# Design review: a minibinder for a NifU C-terminal domain protein

Target, a NIF system FeS cluster assembly NifU C-terminal domain-containing protein: MREKVEEVINKIRPSLQMDGGDIELIDVKDGVVKVMLKGACGSCPMSTMTLKMGVERAVKEAIPEVKEVIAI

Starting binder, 92 residues: SLLLMMKRFFRRWMRKLEEQAEKGNEEYIASAFTFHSYLFDLPKKDLKEIEELFERARGSKRKIRRVIRRFRRIVKRQLREMEREERRKARQ

Structure prediction before any mutation:
């Protein structure tokens, strides 16, 4: 599971980095994926949209067993 | 509202995408198509179409700009559908 989640994150990371942000995979446990949003992605009103509409959708599409993606 | 934020994000993102296409940054463009397809909740068939078109366009800035124009039309259609759905719910 962790390896597949990292693959998904790697596909979208260039997009986040171009906007001045980044994403780090922290943990995958019990269907919950924990990430850290860095830089511009980790602050401001856009962070929720990025996490829940972008990252979480991408992860759940690839790994249906994932229950949620949270930022720490 | 969420729809207004998505429309603003779409406009900013399209400018960035066109800028990077001029620079030949194909890695960013591929990532952006994938990420924004999920962000805008595009049908899987539309993402697959864009991915196939993009792979055939690799190496040609002109062809890549054409794929970007197609993707823009797809996202605009999705935003209009989301707006229509929002209005329908507001009438209930």
């Amino acid at each position: 599971m962790r390896e597949k989640v990292e693959e998904v994150i790697n596909k979208i990371r260039p997009s986040l980095q171009m906007d001045g942000g980044d994403i780090e995979l922290i943990d995958v446990k019990d269907g919950v994926v924990k990430v850290m949003l860095k830089g511009a992605c980790g602050s401001c009103p856009m962070s929720t949209m990025t996490l829940k509409m972008g990252v979480e959708r991408a992860v759940k599409e690839a790994i249906p067993e994932v229950k949620e993606v949270i930022a720490i | 509202s969420l729809l207004l934020m998505m429309k603003r994000f779409f406009r900013r993102w399209m400018r960035k995408l066109e800028e990077q296409a001029e620079k030949g940054n194909e890695e960013y463009i591929a990532s952006a198509f994938t990420f924004h397809s999920y962000l805008f909740d595009l049908p899987k068939k539309d993402l697959k179409e864009i991915e196939e078109l993009f792979e055939r366009a690799r190496g040609s800035k002109r062809k890549i700009r054409r794929v970007i124009r197609r993707f823009r039309r797809i996202v605009k259609r999705q935003l209009r559908e989301m707006e229509r759905e929002e209005r329908r719910k507001a009438r209930q």

The site on the target is helical. One side runs from K11 to D19, the other carries M46, M49 and M53, and R57 and E61 form a charged edge. Binder helices 1 and 2 span both sides, while helix 3 reaches the edge. All structures and binding effects here are computed, so they are plausible estimates rather than measurements.

## Helix 2 and its neighbors

The first design combines A32Y and F35S. Binder A32 grazes target S15, while F35 sits against I12, S15, L16, T50 and G54. Compared with the start, the predicted outcome is a large loss. No reliable pose emerges. Serine may leave the phenylalanine's space empty, or tyrosine may crowd it, and the start remains the incumbent.

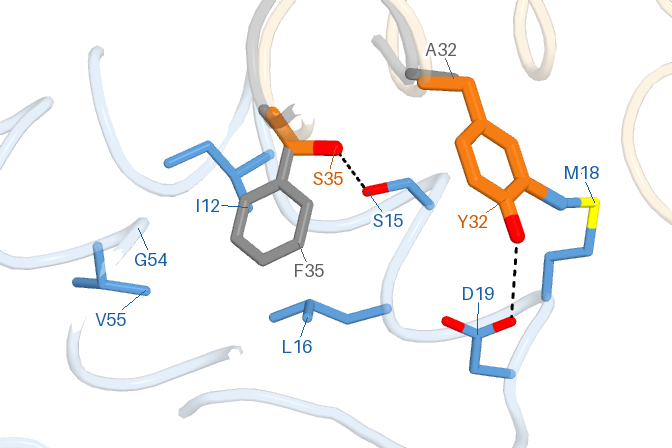
F35S and A32Y near target I12, S15, L16 and G54, with old side chains gray, new ones orange and target residues blue. Throughout, dashed lines are the polar contacts of just the one model drawn; the description keeps to bonds found in a majority of the models.

Next come K16W, E27Y, Y38M and L39Q. Binder K16 touches target M18 and pairs with D19, E27 brushes P14, Y38 covers R57, A58 and E61, and L39 meets M49, M53 and R57. After these swaps, the binder is predicted to bind much more loosely. Its placement is uncertain, and no single swap can be blamed.

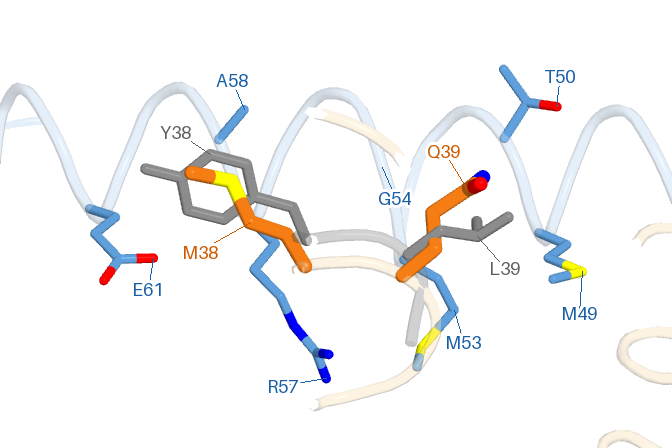
Y38M and L39Q beside target M49, M53, R57 and E61.

E27K, S31E, F35M and L39F revisit three of those positions and replace binder S31, which hydrogen-bonds to the target backbone at K11, I12 and S15. Against the incumbent, this variant loses heavily on predicted affinity. The pose is unresolved, perhaps because the new side chains no longer let helix 2 sit close.

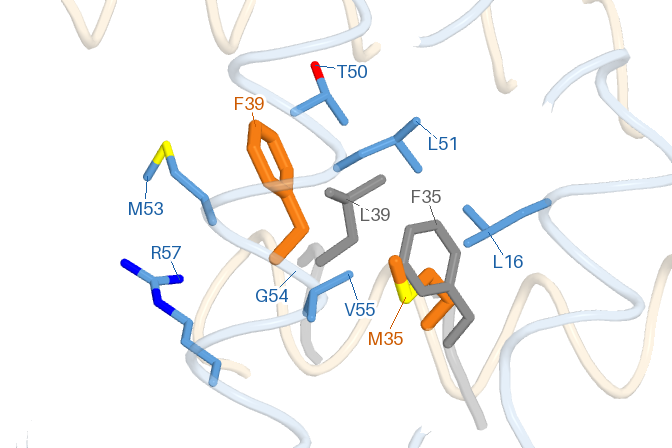
F35M and L39F among target L16, T50, M53 and G54.

E27L and Y38D change the binder residues facing target P14 and the charged edge. We'd expect binding to be much weaker than the incumbent's. There is no dependable pose, but aspartate plausibly gives up the ring's packing and repels target E61.

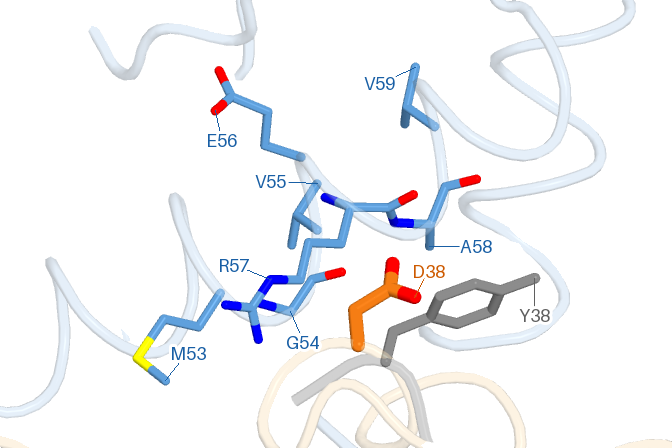
Y38D laid onto the earlier design's pose, near target G54, R57 and A58.

Y38L alone replaces the ring lying on target R57, A58 and E61. The model estimates that it sharply diminishes binding, and cannot place the binder with confidence. Hydrophobicity alone seems insufficient here, where a flat ring may cover the long target side chains better.

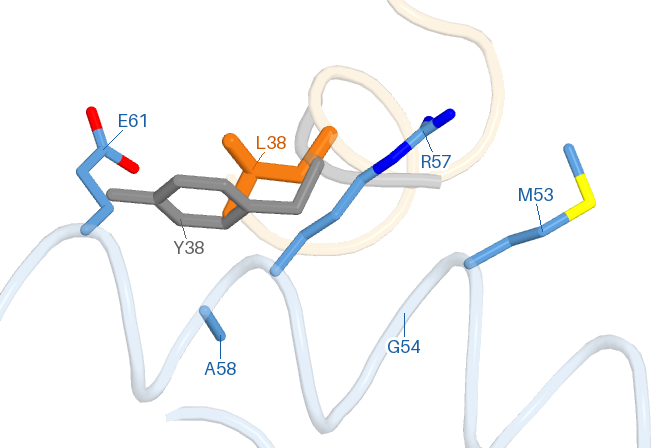
Y38L facing target R57, A58 and E61.

S31N lengthens the serine held against the target backbone near P14. Relative to the incumbent, the computed outcome is a loss. The pose is uncertain. Asparagine can also hydrogen-bond, so size or geometry is the likelier problem.

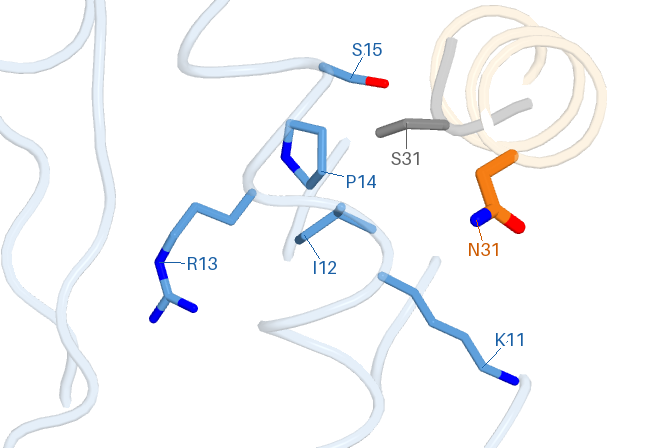
S31N beside target K11 through S15.

D41Y and K44N replace a loop residue resting on target R57 and a lysine salt-bridged to target E61. The binder is then predicted to bind more loosely. No clear pose results. Losing the charge pair may matter, as may the added bulk in the loop.

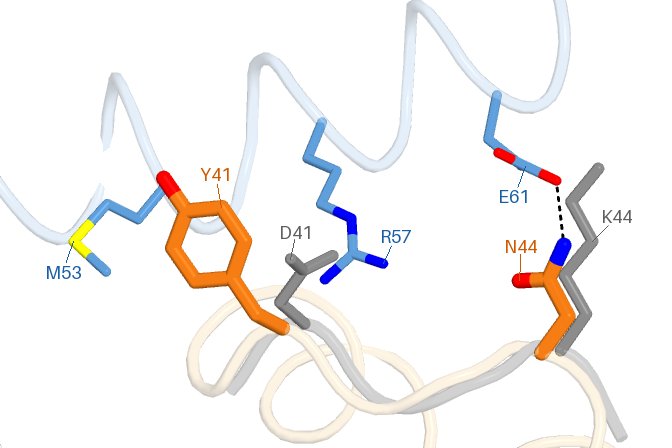
D41Y and K44N near target M53, R57 and E61.

L2M and S31M alter a contact with target M53 and, again, the backbone-binding serine. This variant loses to the incumbent on predicted affinity, with no trustworthy placement. Methionine is bulkier than serine and lacks its hydroxyl, a possible cause, although L2M may contribute.

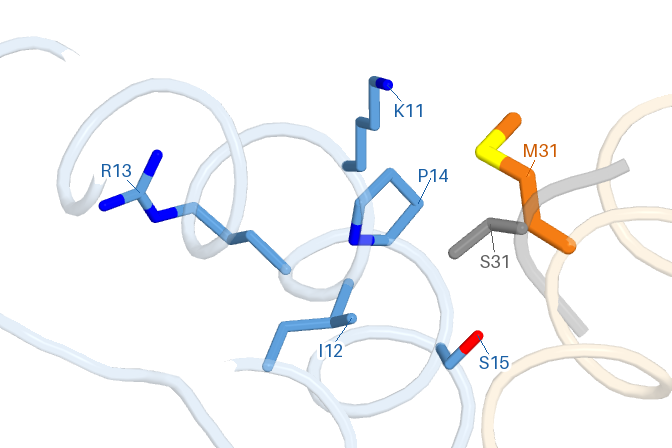
S31M beside target K11 through S15.

## Helix 3 at the charged edge

L47R replaces a binder leucine that has no consistent target contact. Here we'd expect stronger binding than the incumbent's. Binder R47 forms a salt bridge with target E61, while binder K44 stops packing against that residue. The added charge pairing probably explains the gain, and L47R is carried forward.

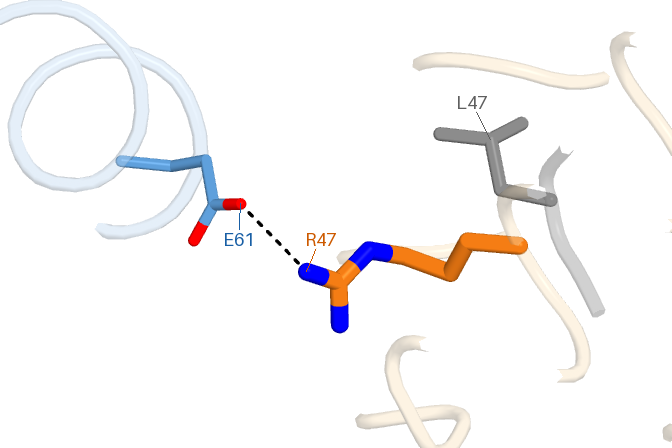
L47R with target E61.

## The methionine-rich patch

M6L and H36Q come together. Binder M6 rests on target M53, and H36 only skims target S15. The model estimates a large boost to binding, making this the incumbent. Binder L2, M5 and L6 now meet target T50, and M5 also reaches M46. Binder F9 moves from target M46 and M49 to S47, T50 and L51, while F35 leaves T50. Helix 1 appears to reseat, but neither swap can take sole credit.

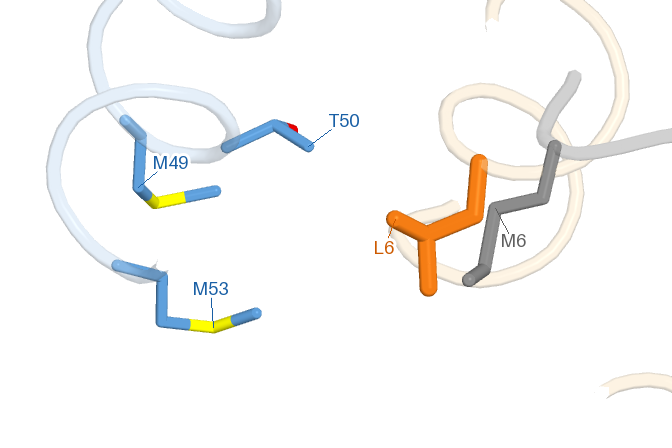
M6L near target M49, T50 and M53.

The next pair is W13V and L39E. Binder W13 hydrogen-bonds to target D19 and touches L51, while L39 now lies on target T50, L51 and G54. Against the incumbent, the predicted result is a large loss. V13 makes no lasting contact, E39 keeps only target T50 and its backbone bond to R57, and binder L2, M5 and L6 all leave T50. Losing the indole and putting charge on a largely nonpolar surface could both hurt.

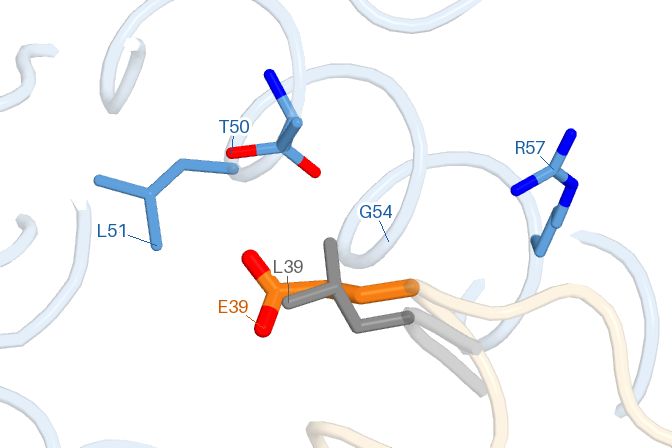
L39E among target T50, L51, G54 and R57.

F9M, A30N, Y38F and L39V follow. Binder F9 and L39 share target T50 and L51, Y38 covers the charged edge, and A30 has no regular partner. After these swaps, the binder is predicted to bind tighter, and all four are kept. M9 meets target M46 and M49, N30 stays free, and F38 retains the tyrosine's contacts, suggesting the hydroxyl is dispensable. V39 touches target M49, and its backbone bonds to M53 and R57. Binder M5 shifts to target P45 and M49, and L6 gains M53. A better fit to the methionines may explain the gain, though no swap is isolated.

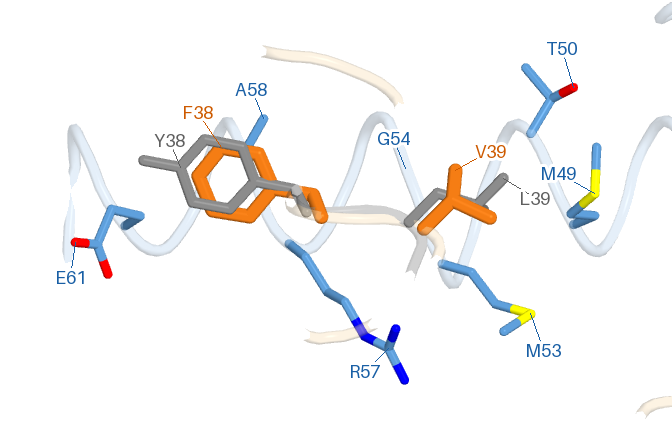
Y38F and L39V near target M49, M53, R57 and E61.

## Both flanks and the loop

L2E, K16M, S31A and R47E change contacts with target M53, M18, the backbone around P14, and E61, respectively. This variant loses heavily to the incumbent on computed affinity. No convincing pose appears. Alanine lacks the serine hydroxyl and binder E47 could repel target E61, but the causes cannot be separated.

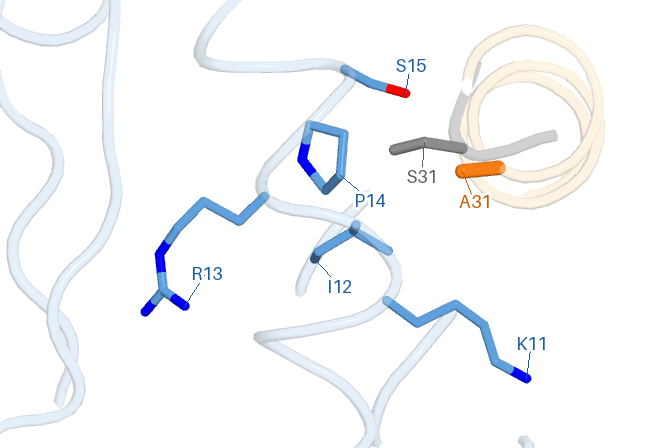
S31A beside target K11 through S15.

D41W alone replaces the loop aspartate against target R57. We'd expect far weaker binding than the incumbent's. With the placement uncertain, the reason is an inference: a small acidic residue may suit the arginine better than a bulky ring.

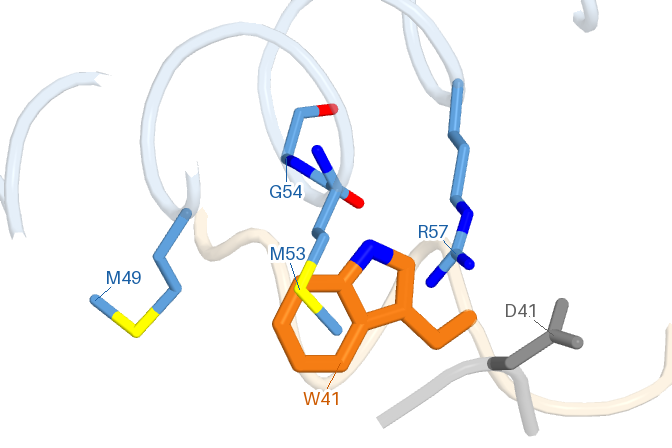
D41W laid onto the earlier design's pose, near target M53 and R57.

Another design carries E27H, Y28R, A32V and V39W. Binder E27 touches target P14, Y28 lies on S15 and M18, A32 grazes S15, and V39 rests on M49. The model estimates greatly diminished binding. H27 loses target P14 and R28 loses S15, yet V32 packs against S15 and M18, W39 spreads over M46, M49, T50 and M53, and K16 pairs with D19. Meanwhile, binder M5 loses target P45 and W13 loses M49. The new tryptophan may displace helix 1, but the contacts do not clearly explain so large a drop.

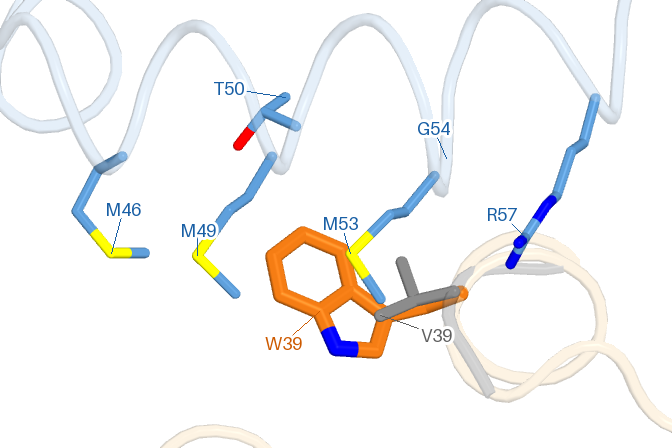
V39W among target M46, M49, T50 and M53.

W13L, F38H, D41G and E52R arrive together. Binder W13 contacts target D19 and M49, F38 and D41 share target R57, and E52 has no stable partner. Compared with the incumbent, the modelled outcome is a large loss. H38 keeps the ring's contacts, adding target G54 and a hydrogen bond to E61. However, L13 disengages, G41 hardly reaches R57, R52 stays free, and helix 1 contacts rearrange. Losing the tryptophan is one plausible cause.

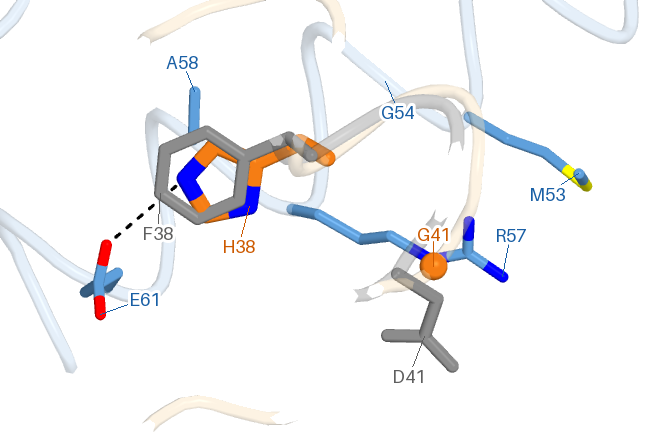
F38H and D41G near target G54, R57, A58 and E61.

F38L, D41Y, K44Y and R47H replace binder residues that pack against target R57 or form salt bridges with E61. The binder is then expected to bind much more loosely. The pose is unresolved, and the loss is consistent with the earlier leucine at binder position 38 and bulky rings at 41. Removing the salt bridges may add to it.

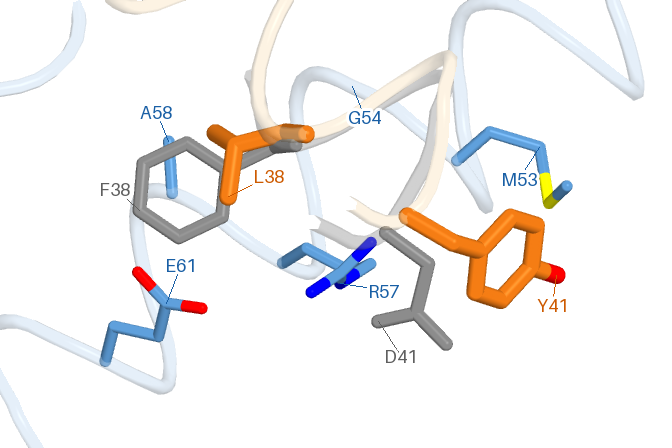
F38L and D41Y near target M53, R57 and E61.

## The whole interface

The best design carries M6L, F9M, A30N, H36Q, Y38F, L39V and L47R. It is predicted to bind far better than the start, with a confidently modelled interface.

Final binder: SLLLMLKRMFRRWMRKLEEQAEKGNEEYINSAFTFQSFVFDLPKKDRKEIEELFERARGSKRKIRRVIRRFRRIVKRQLREMEREERRKARQ

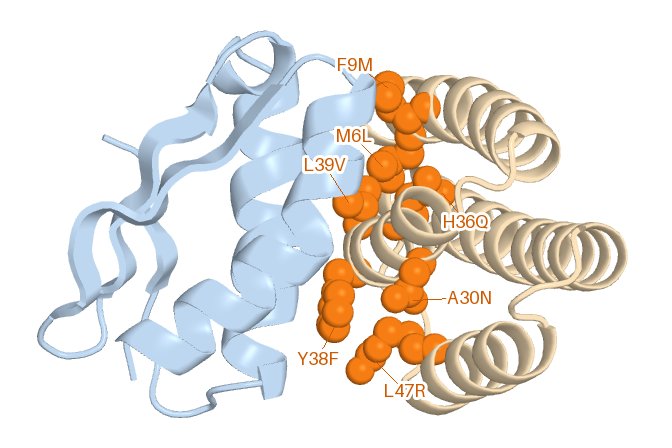
The final complex, with the target pale blue, the binder pale orange and side chains that differ from the start as orange spheres.

The predictions favor a helix 2 with a small hydrogen-bonding serine at 31 against the target backbone, phenylalanine at 35 between the two sides of the site, and phenylalanine or tyrosine at 38 over target R57, A58 and E61. Nonpolar binder residues L2, M5, L6, M9 and V39 suit the methionine-rich patch, with W13 linking it to target D19. At the charged edge, they favor aspartate at binder position 41 and positive charges at 44 and 47.

Single swaps argue against asparagine at 31, leucine at 38 and tryptophan at 41. Combined swaps caution, less directly, against replacing binder W13 or F35 and against polar, charged or aromatic residues at 39.